The target is an ankyrin repeat domain protein from an unclassified virus, possibly one domain of a longer chain: MSAVQAIDAKKPLTTWDCTLAAEKGDLDQLRRLIDQGCPHNESASCQAAWRGDLATLQYLQAQGCAWTESTSAFAVAGNHFEALKWLVSQGCPIGMTTLNEVMAQNNTEMTLWVRNRIRSALQ

The starting binder is a nanobody: QVQLVESGGGLVQAGGSLRLSCAASGYTNNIVMMGWFRQAPGKEREGVAAMPVRLRYTLYADSVKGRFTISRDKGKNTVYLQMDSLKPEDTATYYCAASSGKRPFLSFDHWGQGTQVTVSS

Predicted structure:
């Protein structure tokens, strides 16, 4: 029994571990993982965006976790307009992937908002 | 209700390439994510690559990024894993997985039987 626990402590952490914690909405586990040096990338923020989980997004931002246009697109795919607006207000990229995703949704308000942001960026 | 069938595994020398395929059949309308996992002997199953069915976007484990490419046939519910620059540590049983829209995005609830990939030095 004891040897099994010691073996578990030696498992290398990967970005998938942080991503899964974000996907489950388990912020306590995400904090523990990052405290242990778990690497993180945009995939964790994409999962938090899919959930509309602002607390996790804010935590990941504070940890310097990267985000990309995919993060915005995931917020749209999860139908989380407030998360999308917050992400963009914090500098998260928005572009054609996000536009294509929002046009597949039944959310006219979000679609107009995305179009306006993309038009403004192109000006 | 969803069946996933992997193919394309085999034995290859280090530095070589393989392409895995996964065909999904049955009630596929609610699938939101497809991906690949692997399990080496004595190790836990780990995620390798995944992609949403509706986004042109891919997720990779750090250990395979730049070497593996996940892709999908739009008309055939088939997902692929192109594995280049293979290393002995890539030796594992590779499983195709899918998640339905009623579960968290990466909480995969449909699994294939697996295909063996062996990379010899």
């Amino acid at each position: 029994m004891s040897a099994v626990q010691a073996i578990d402590a030696k498992k290398p952490l990967t970005t998938w571990d942080c991503t899964l914690a974000a996907e489950k909405g388990d912020l306590d586990q995400l904090r523990r993982l990052i405290d242990q040096g778990c690497p993180h990338n945009e995939s964790a923020s994409c999962q938090a965006a899919w959930r509309g989980d602002l607390a996790t997004l804010q935590y990941l931002q504070a940890q310097g976790c990267a985000w990309t246009e995919s993060t915005s697109a995931f917020a749209v795919a999860g139908n989380h307009f407030e998360a999308l607006k917050w992400l963009v207000s914090q500098g998260c990229p928005i572009g054609m992937t996000t536009l294509n995703e929002v046009m597949a949704q039944n959310n006219t308000e979000m679609t107009l908002w995305v179009r306006n942001r993309i038009r403004s960026a192109l000006q | 209700q969803v069946q996933l069938v992997e193919s394309g595994g085999g034995l290859v020398q280090a530095g070589g390439s393989l392409r895995l395929s996964c065909a999904a059949s049955g009630y596929t309308n609610n699938i939101v994510m497809m991906g690949w996992f692997r399990q080496a002997p004595g190790k836990e199953r780990e995620g390798v690559a995944a992609m949403p069915v509706r986004l042109r976007y891919t997720l990779y484990a750090d250990s395979v990024k730049g070497r593996f490419t996940i892709s999908r046939d739009k008309g055939k519910n088939t997902v692929y894993l192109q594995m280049d620059s293979l290393k002995p540590e890539d030796t594992a049983t590779y499983y195709c997985a899918a998640s339905s829209g009623k579960r968290p995005f990466l909480s995969f609830d449909h699994w294939g039987q697996g295909t063996q990939v062996t990379v010899s030095s």

The site is mostly helical and mixes aromatic target residues (W16, W50, F74) with acidic ones (E23, E42, E101). The nanobody meets it with its CDR2 and CDR3 loops and some framework. Numbering runs sequentially along each chain, without an antibody scheme.

All structures and effects here are computed predictions, not measurements. Each mutant is built from and compared with the reference, the best design so far.

Problem: After swapping M to T at position 33 and P to V at position 52, does the binder hold the target more or less avidly?

Solution: Far more avidly, the prediction says. In CDR2, P52 only grazes the target's F74, whereas V52 settles against it, plausibly a better hydrophobic fit. Position 33, in CDR1, makes no lasting contact either way. The binder's Y57 gains a hydrogen bond to target E42, while its L59 leaves S43. Neither swap can take sole credit, and both enter the new reference.

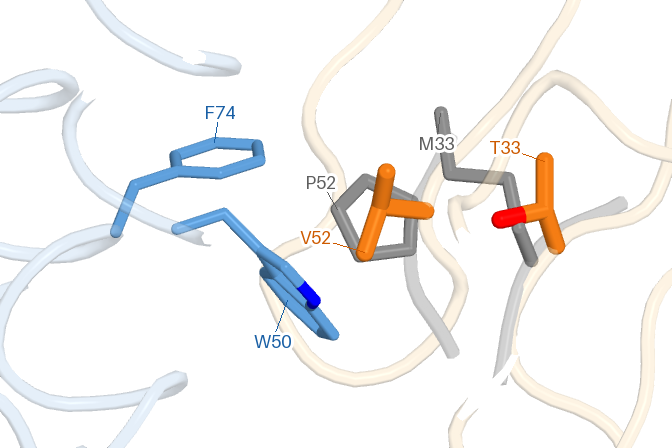
P to V at position 52 and M to T at position 33, with old side chains gray, new ones orange, and target W50 and F74 blue. The close-ups each come from a single predicted structure, whose polar contacts are dashed; the text goes by what most predictions agree on, which may be fewer bonds.

Problem: Would V to L at position 53 be a step backward?

Solution: No, predicted binding more or less stands still. Neither side chain at this CDR2 position keeps in touch with the target, so the extra carbon probably has little to act on. V53 stays.

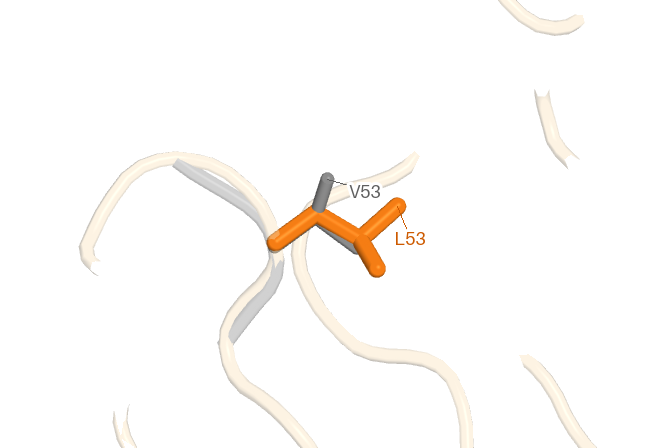
V to L at position 53, with no target residue near enough to draw.

Problem: Is V to I at position 52 harmful or helpful?

Solution: Harmful, by the prediction. Both residues lie against the target's F74, so the contacts don't explain the loss. Perhaps the space suits valine and is tight for anything longer. V52 stays.

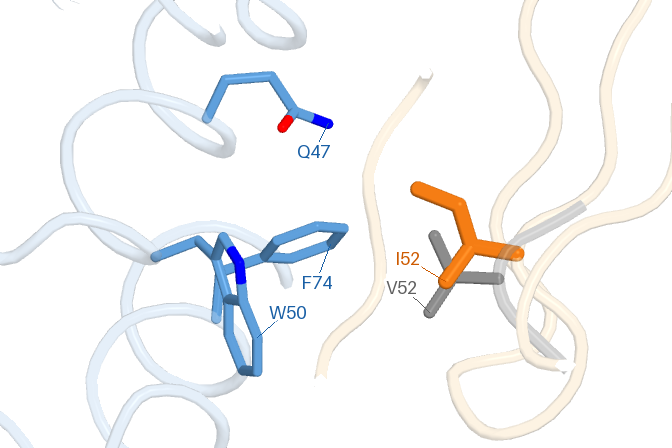
V to I at position 52, beside target Q47, W50 and F74.

Problem: Should Y to I at position 57 be considered a gain-of-binding mutant?

Solution: No, it is predicted to lose a great deal. In CDR2, Y57 spans the target's S43, C46, S70 and F74 and hydrogen bonds to E42. With isoleucine, the binder can't be placed reliably. The likely reason is that it offers neither a broad ring nor a hydroxyl, and the reference keeps Y57.

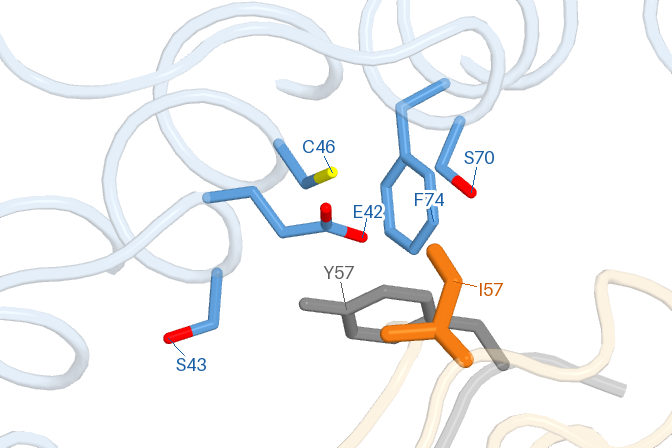
Y to I at position 57, with target E42, S43, C46, S70 and F74.

Problem: Which tag fits V to I at position 32: better, worse or tie?

Solution: A predicted tie. Isoleucine reaches from CDR1 to the target's W50, which valine doesn't steadily do. An added contact need not improve a design, and this swap is left behind.

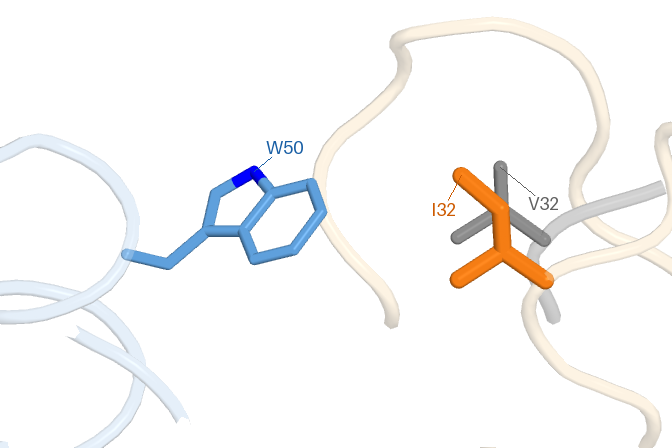
V to I at position 32, next to target W50.

Problem: After swapping R to Y at position 54 and F to Y at position 105, is binding more or less avid?

Solution: Much less avid, as modelled, and the binder's placement becomes uncertain. In the reference, R54 of CDR2 forms a salt bridge with the target's E101. F105 of CDR3 rests on Q47 and F74, its backbone hydrogen bonded to E23. Losing the charge could hurt, as could forcing a hydroxyl in beside the ring, and this mutant can't separate the two. Both swaps are dropped.

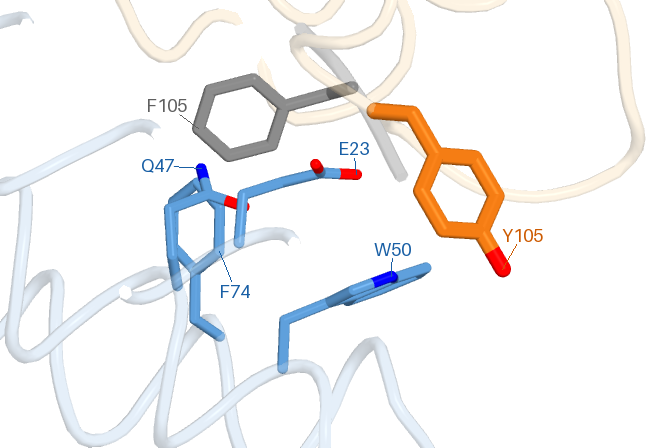
F to Y at position 105, among target E23, Q47, W50 and F74.

Problem: Would L to H at position 106 set the binder back?

Solution: No, predicted binding holds about level. In CDR3, L106 touches the target's W16, T19, L20 and E23. Histidine touches E23 and K24 instead and keeps the backbone hydrogen bond to E23, while the binder's R103 also meets E23. Leucine's hydrophobic contacts seem dispensable, but the reference is unchanged.

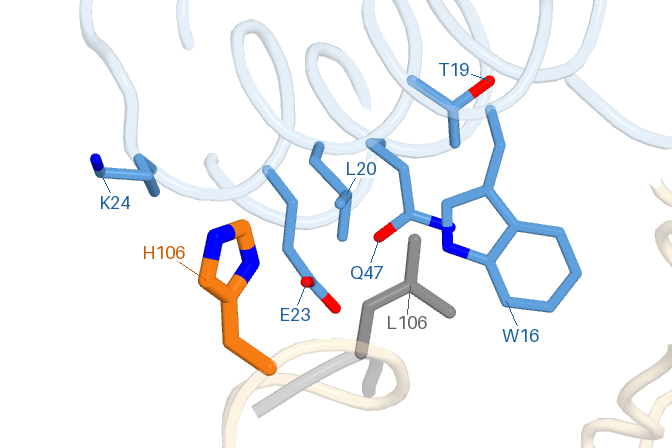
L to H at position 106, with target W16, T19, L20, E23, K24 and Q47.

Problem: Is S to L at position 107 harmful or helpful?

Solution: Neither, the prediction suggests. Both residues hydrogen bond to the target's E23 through the CDR3 backbone. Leucine adds contact with L20, E23 and K24 to no clear benefit, so the backbone may be what counts here. S107 stays.

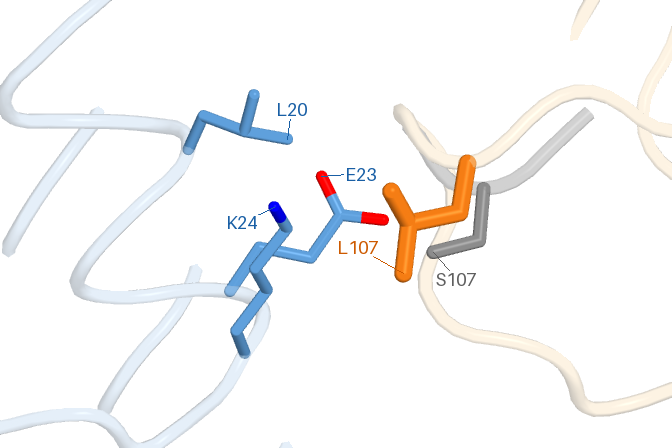
S to L at position 107, near target L20, E23 and K24.

Problem: Do Y to H at position 57 and L to V at position 59 make a gain-of-binding mutant?

Solution: No, computed binding falls. H57 covers much the same patch as tyrosine, but hydrogen bonds to the target's S43 instead of E42. Further along CDR2, V59 touches W16 just as leucine does. In CDR3, R103 gains W50 and P104 loses E23. The missing E42 bond is a reasonable suspect, though the swaps aren't tested apart. Neither is kept.

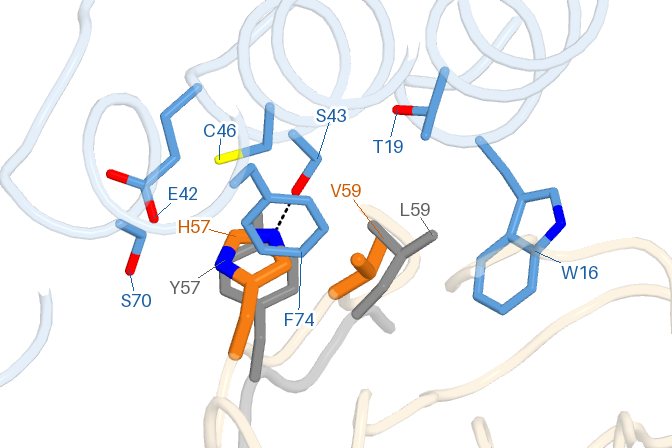
Y to H at position 57 and L to V at position 59, with target W16, T19, E42, S43, C46, S70 and F74.

Problem: Is V to I at position 32, paired with R to F at position 54, better, worse or a tie?

Solution: Worse, as predicted. F54 trades the salt bridge with the target's E101 for contact with W50 and A77. The binder's I32 just brushes W50, and its L55 gains A73. Since the swap at position 32 is neutral alone, position 54 is the likely cause, and hydrophobic contact appears a poor substitute for the charge pair. The reference stands.

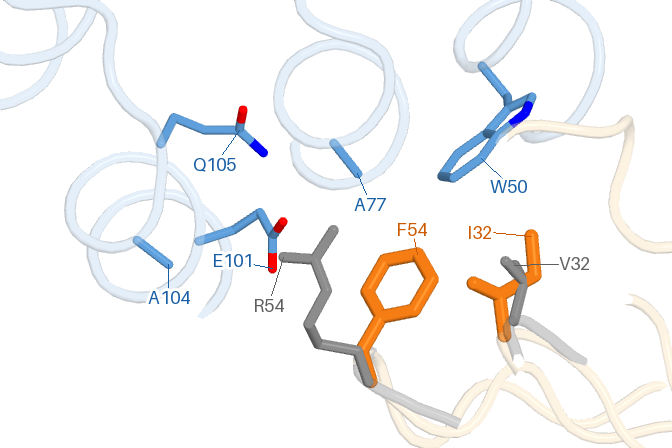
R to F at position 54 and V to I at position 32, with target W50, A77, E101, A104 and Q105.

Problem: After L to S at position 106, does the binder hold on more or less avidly?

Solution: More avidly, in the model. Serine gives up leucine's contacts with the target's W16, T19 and L20, keeps the backbone bond to E23 and adds a side-chain hydrogen bond to that same glutamate. The binder's R103 meets E23 too, but it also does so in the neutral histidine mutant. That points to the small hydroxyl side chain as the advantage. S106 joins the reference.

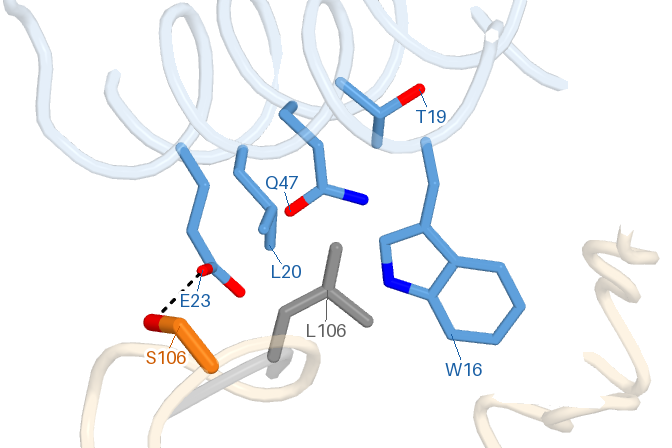
L to S at position 106, with target W16, T19, L20, E23 and Q47.

Problem: Would L to D at position 55 be a step backward?

Solution: Yes, predicted binding worsens sharply, leaving no dependable arrangement of the complex. L55, in CDR2, nestles against the target's A73, F74 and E101. Aspartate would put a negative charge against nonpolar surface and near a glutamate, probably a mismatch with both. L55 stays.

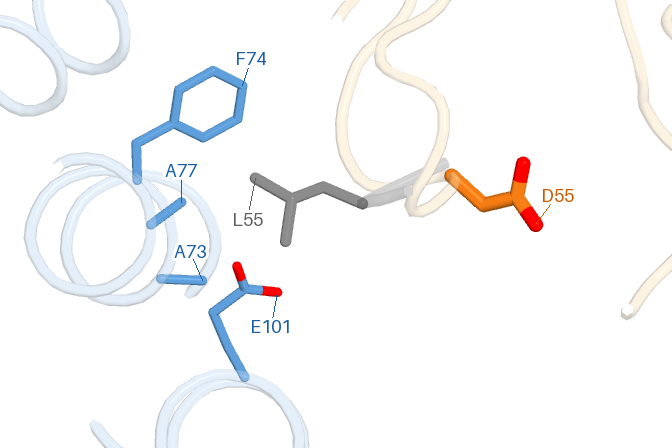
L to D at position 55, facing target A73, F74, A77 and E101.

Problem: Are L to A at position 55 and R to W at position 103, taken together, harmful or helpful?

Solution: Very harmful, by the prediction, and the model can't settle where the binder sits. Alanine is probably too short to cover the target's A73, F74 and E101 as leucine does. In CDR3, tryptophan replaces a flexible, positive arginine lying along E23 and K24 with a bulky ring. Either could be responsible, and both are discarded.

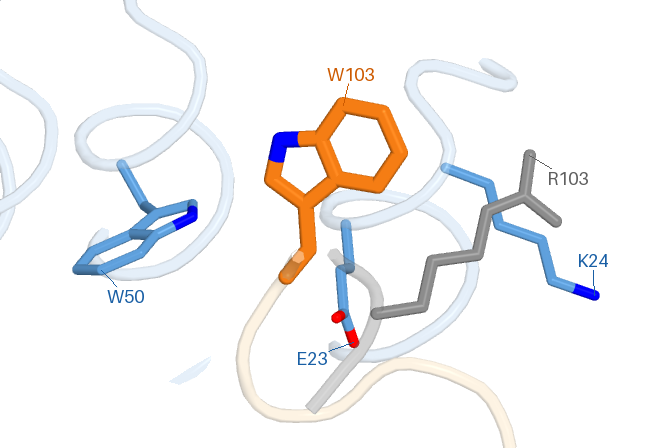
R to W at position 103, near target E23, K24 and W50.

Problem: Should L to I at position 59 count as a gain-of-binding mutant?

Solution: No, the computed effect is about neutral. Leucine touches the target's W16 and T19, and isoleucine keeps only W16. Hydrophobic cover for the tryptophan may be enough here. L59 stays.

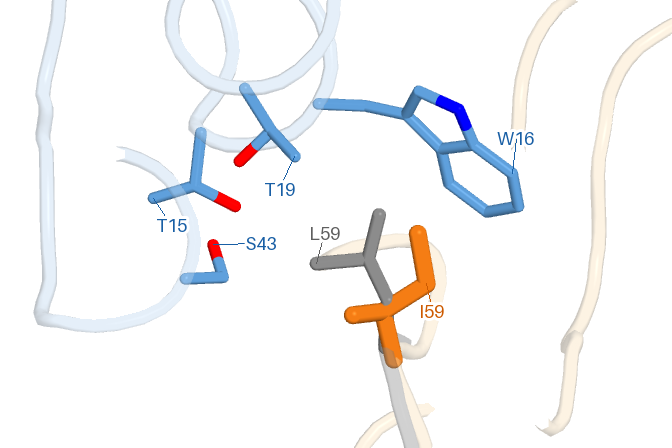
L to I at position 59, with target T15, W16, T19 and S43.

Problem: Which tag suits P to L at position 104: better, worse or tie?

Solution: Better, in the prediction. In CDR3, proline rests against the target's E23 and W50. Leucine keeps W50, reaches F74 and makes a backbone hydrogen bond to E23. Proline has no backbone NH to donate, so the swap plausibly frees a donor while filling the space between aromatic rings. L104 enters the reference.

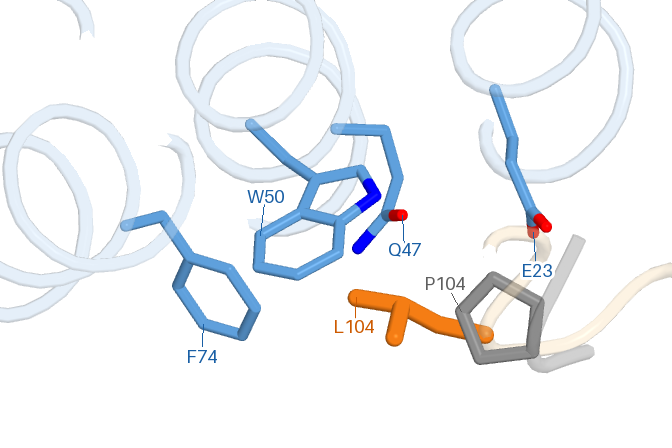
P to L at position 104, with target E23, Q47, W50 and F74.

Problem: After Y to V at position 57, is binding more or less avid?

Solution: Far less avid, as computed. Valine retains only the target's F74, losing contact with E42, S43, C46 and S70 along with the hydrogen bonds to E42 and the S43 backbone. The binder's D62 also loses its bond to the T15 backbone, though L104 picks up Q47. Like isoleucine, valine seems too short and nonpolar for this patch. Y57 stays.

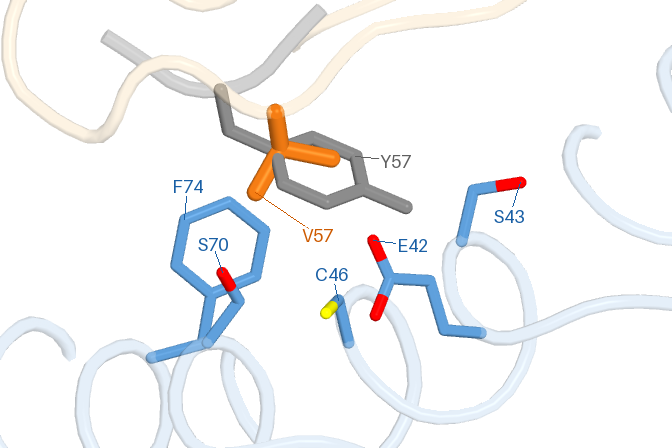
Y to V at position 57, with target E42, S43, C46, S70 and F74.

Problem: Would L to R at position 104 be a step backward?

Solution: Yes, predicted binding worsens. Arginine touches the target's E23 but loses the backbone bond to it and the contacts with W50 and F74. It also comes close to the target's R51, where the like charges probably repel. The binder's V32 and V52 gain W50, but K102 loses its backbone bond there and R103 leaves E23. L104 stays.

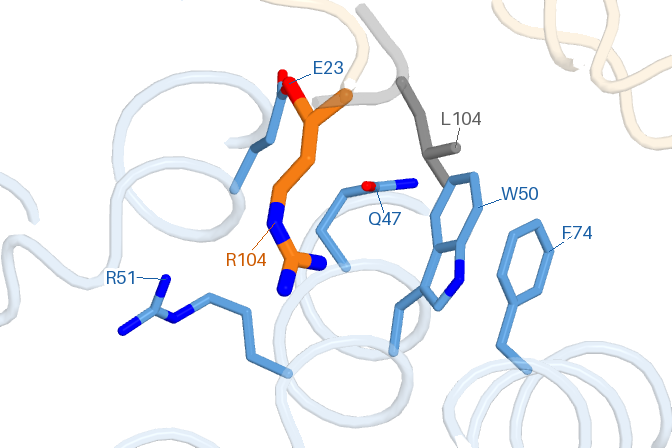
L to R at position 104, with target E23, Q47, W50, R51 and F74.

The best design overall carries T33, V52, L104 and S106, and is confidently modelled and predicted to bind far better than the start: QVQLVESGGGLVQAGGSLRLSCAASGYTNNIVTMGWFRQAPGKEREGVAAMVVRLRYTLYADSVKGRFTISRDKGKNTVYLQMDSLKPEDTATYYCAASSGKRLFSSFDHWGQGTQVTVSS

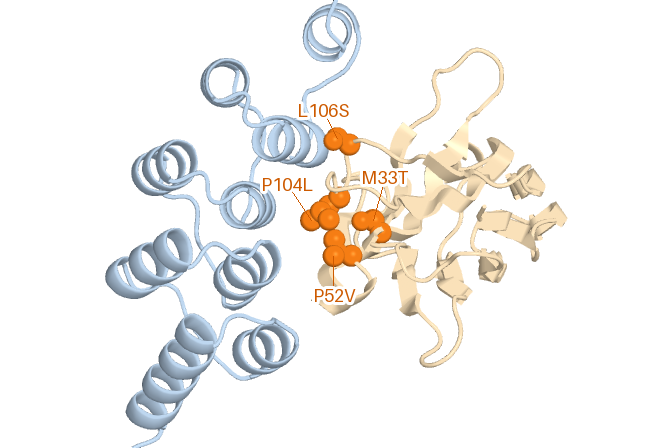
The whole final complex, with the target pale blue, the binder pale orange and the side chains changed from the start as orange spheres.

The predictions favor a binder that surrounds the target's F74 with well-sized hydrophobic side chains: valine at position 52 and leucine at positions 55 and 104, the last also covering W50. Position 57 wants tyrosine, whose ring spans the patch while its hydroxyl reaches E42, and position 54 appears to want arginine opposite E101.

Around the target's E23, the predictions favor backbone hydrogen bonds from binder positions 104 to 106, plus a serine hydroxyl at 106. Leucine or isoleucine at position 59 covers W16, and framework D62 hydrogen bonds to T15.

They argue against small aliphatic residues at position 57, aromatics at 54, extra length at 52, and charges that face their own kind, as with aspartate at 55 or arginine at 104. Added hydrophobic bulk at positions 32, 53 and 107 brings no clear predicted gain.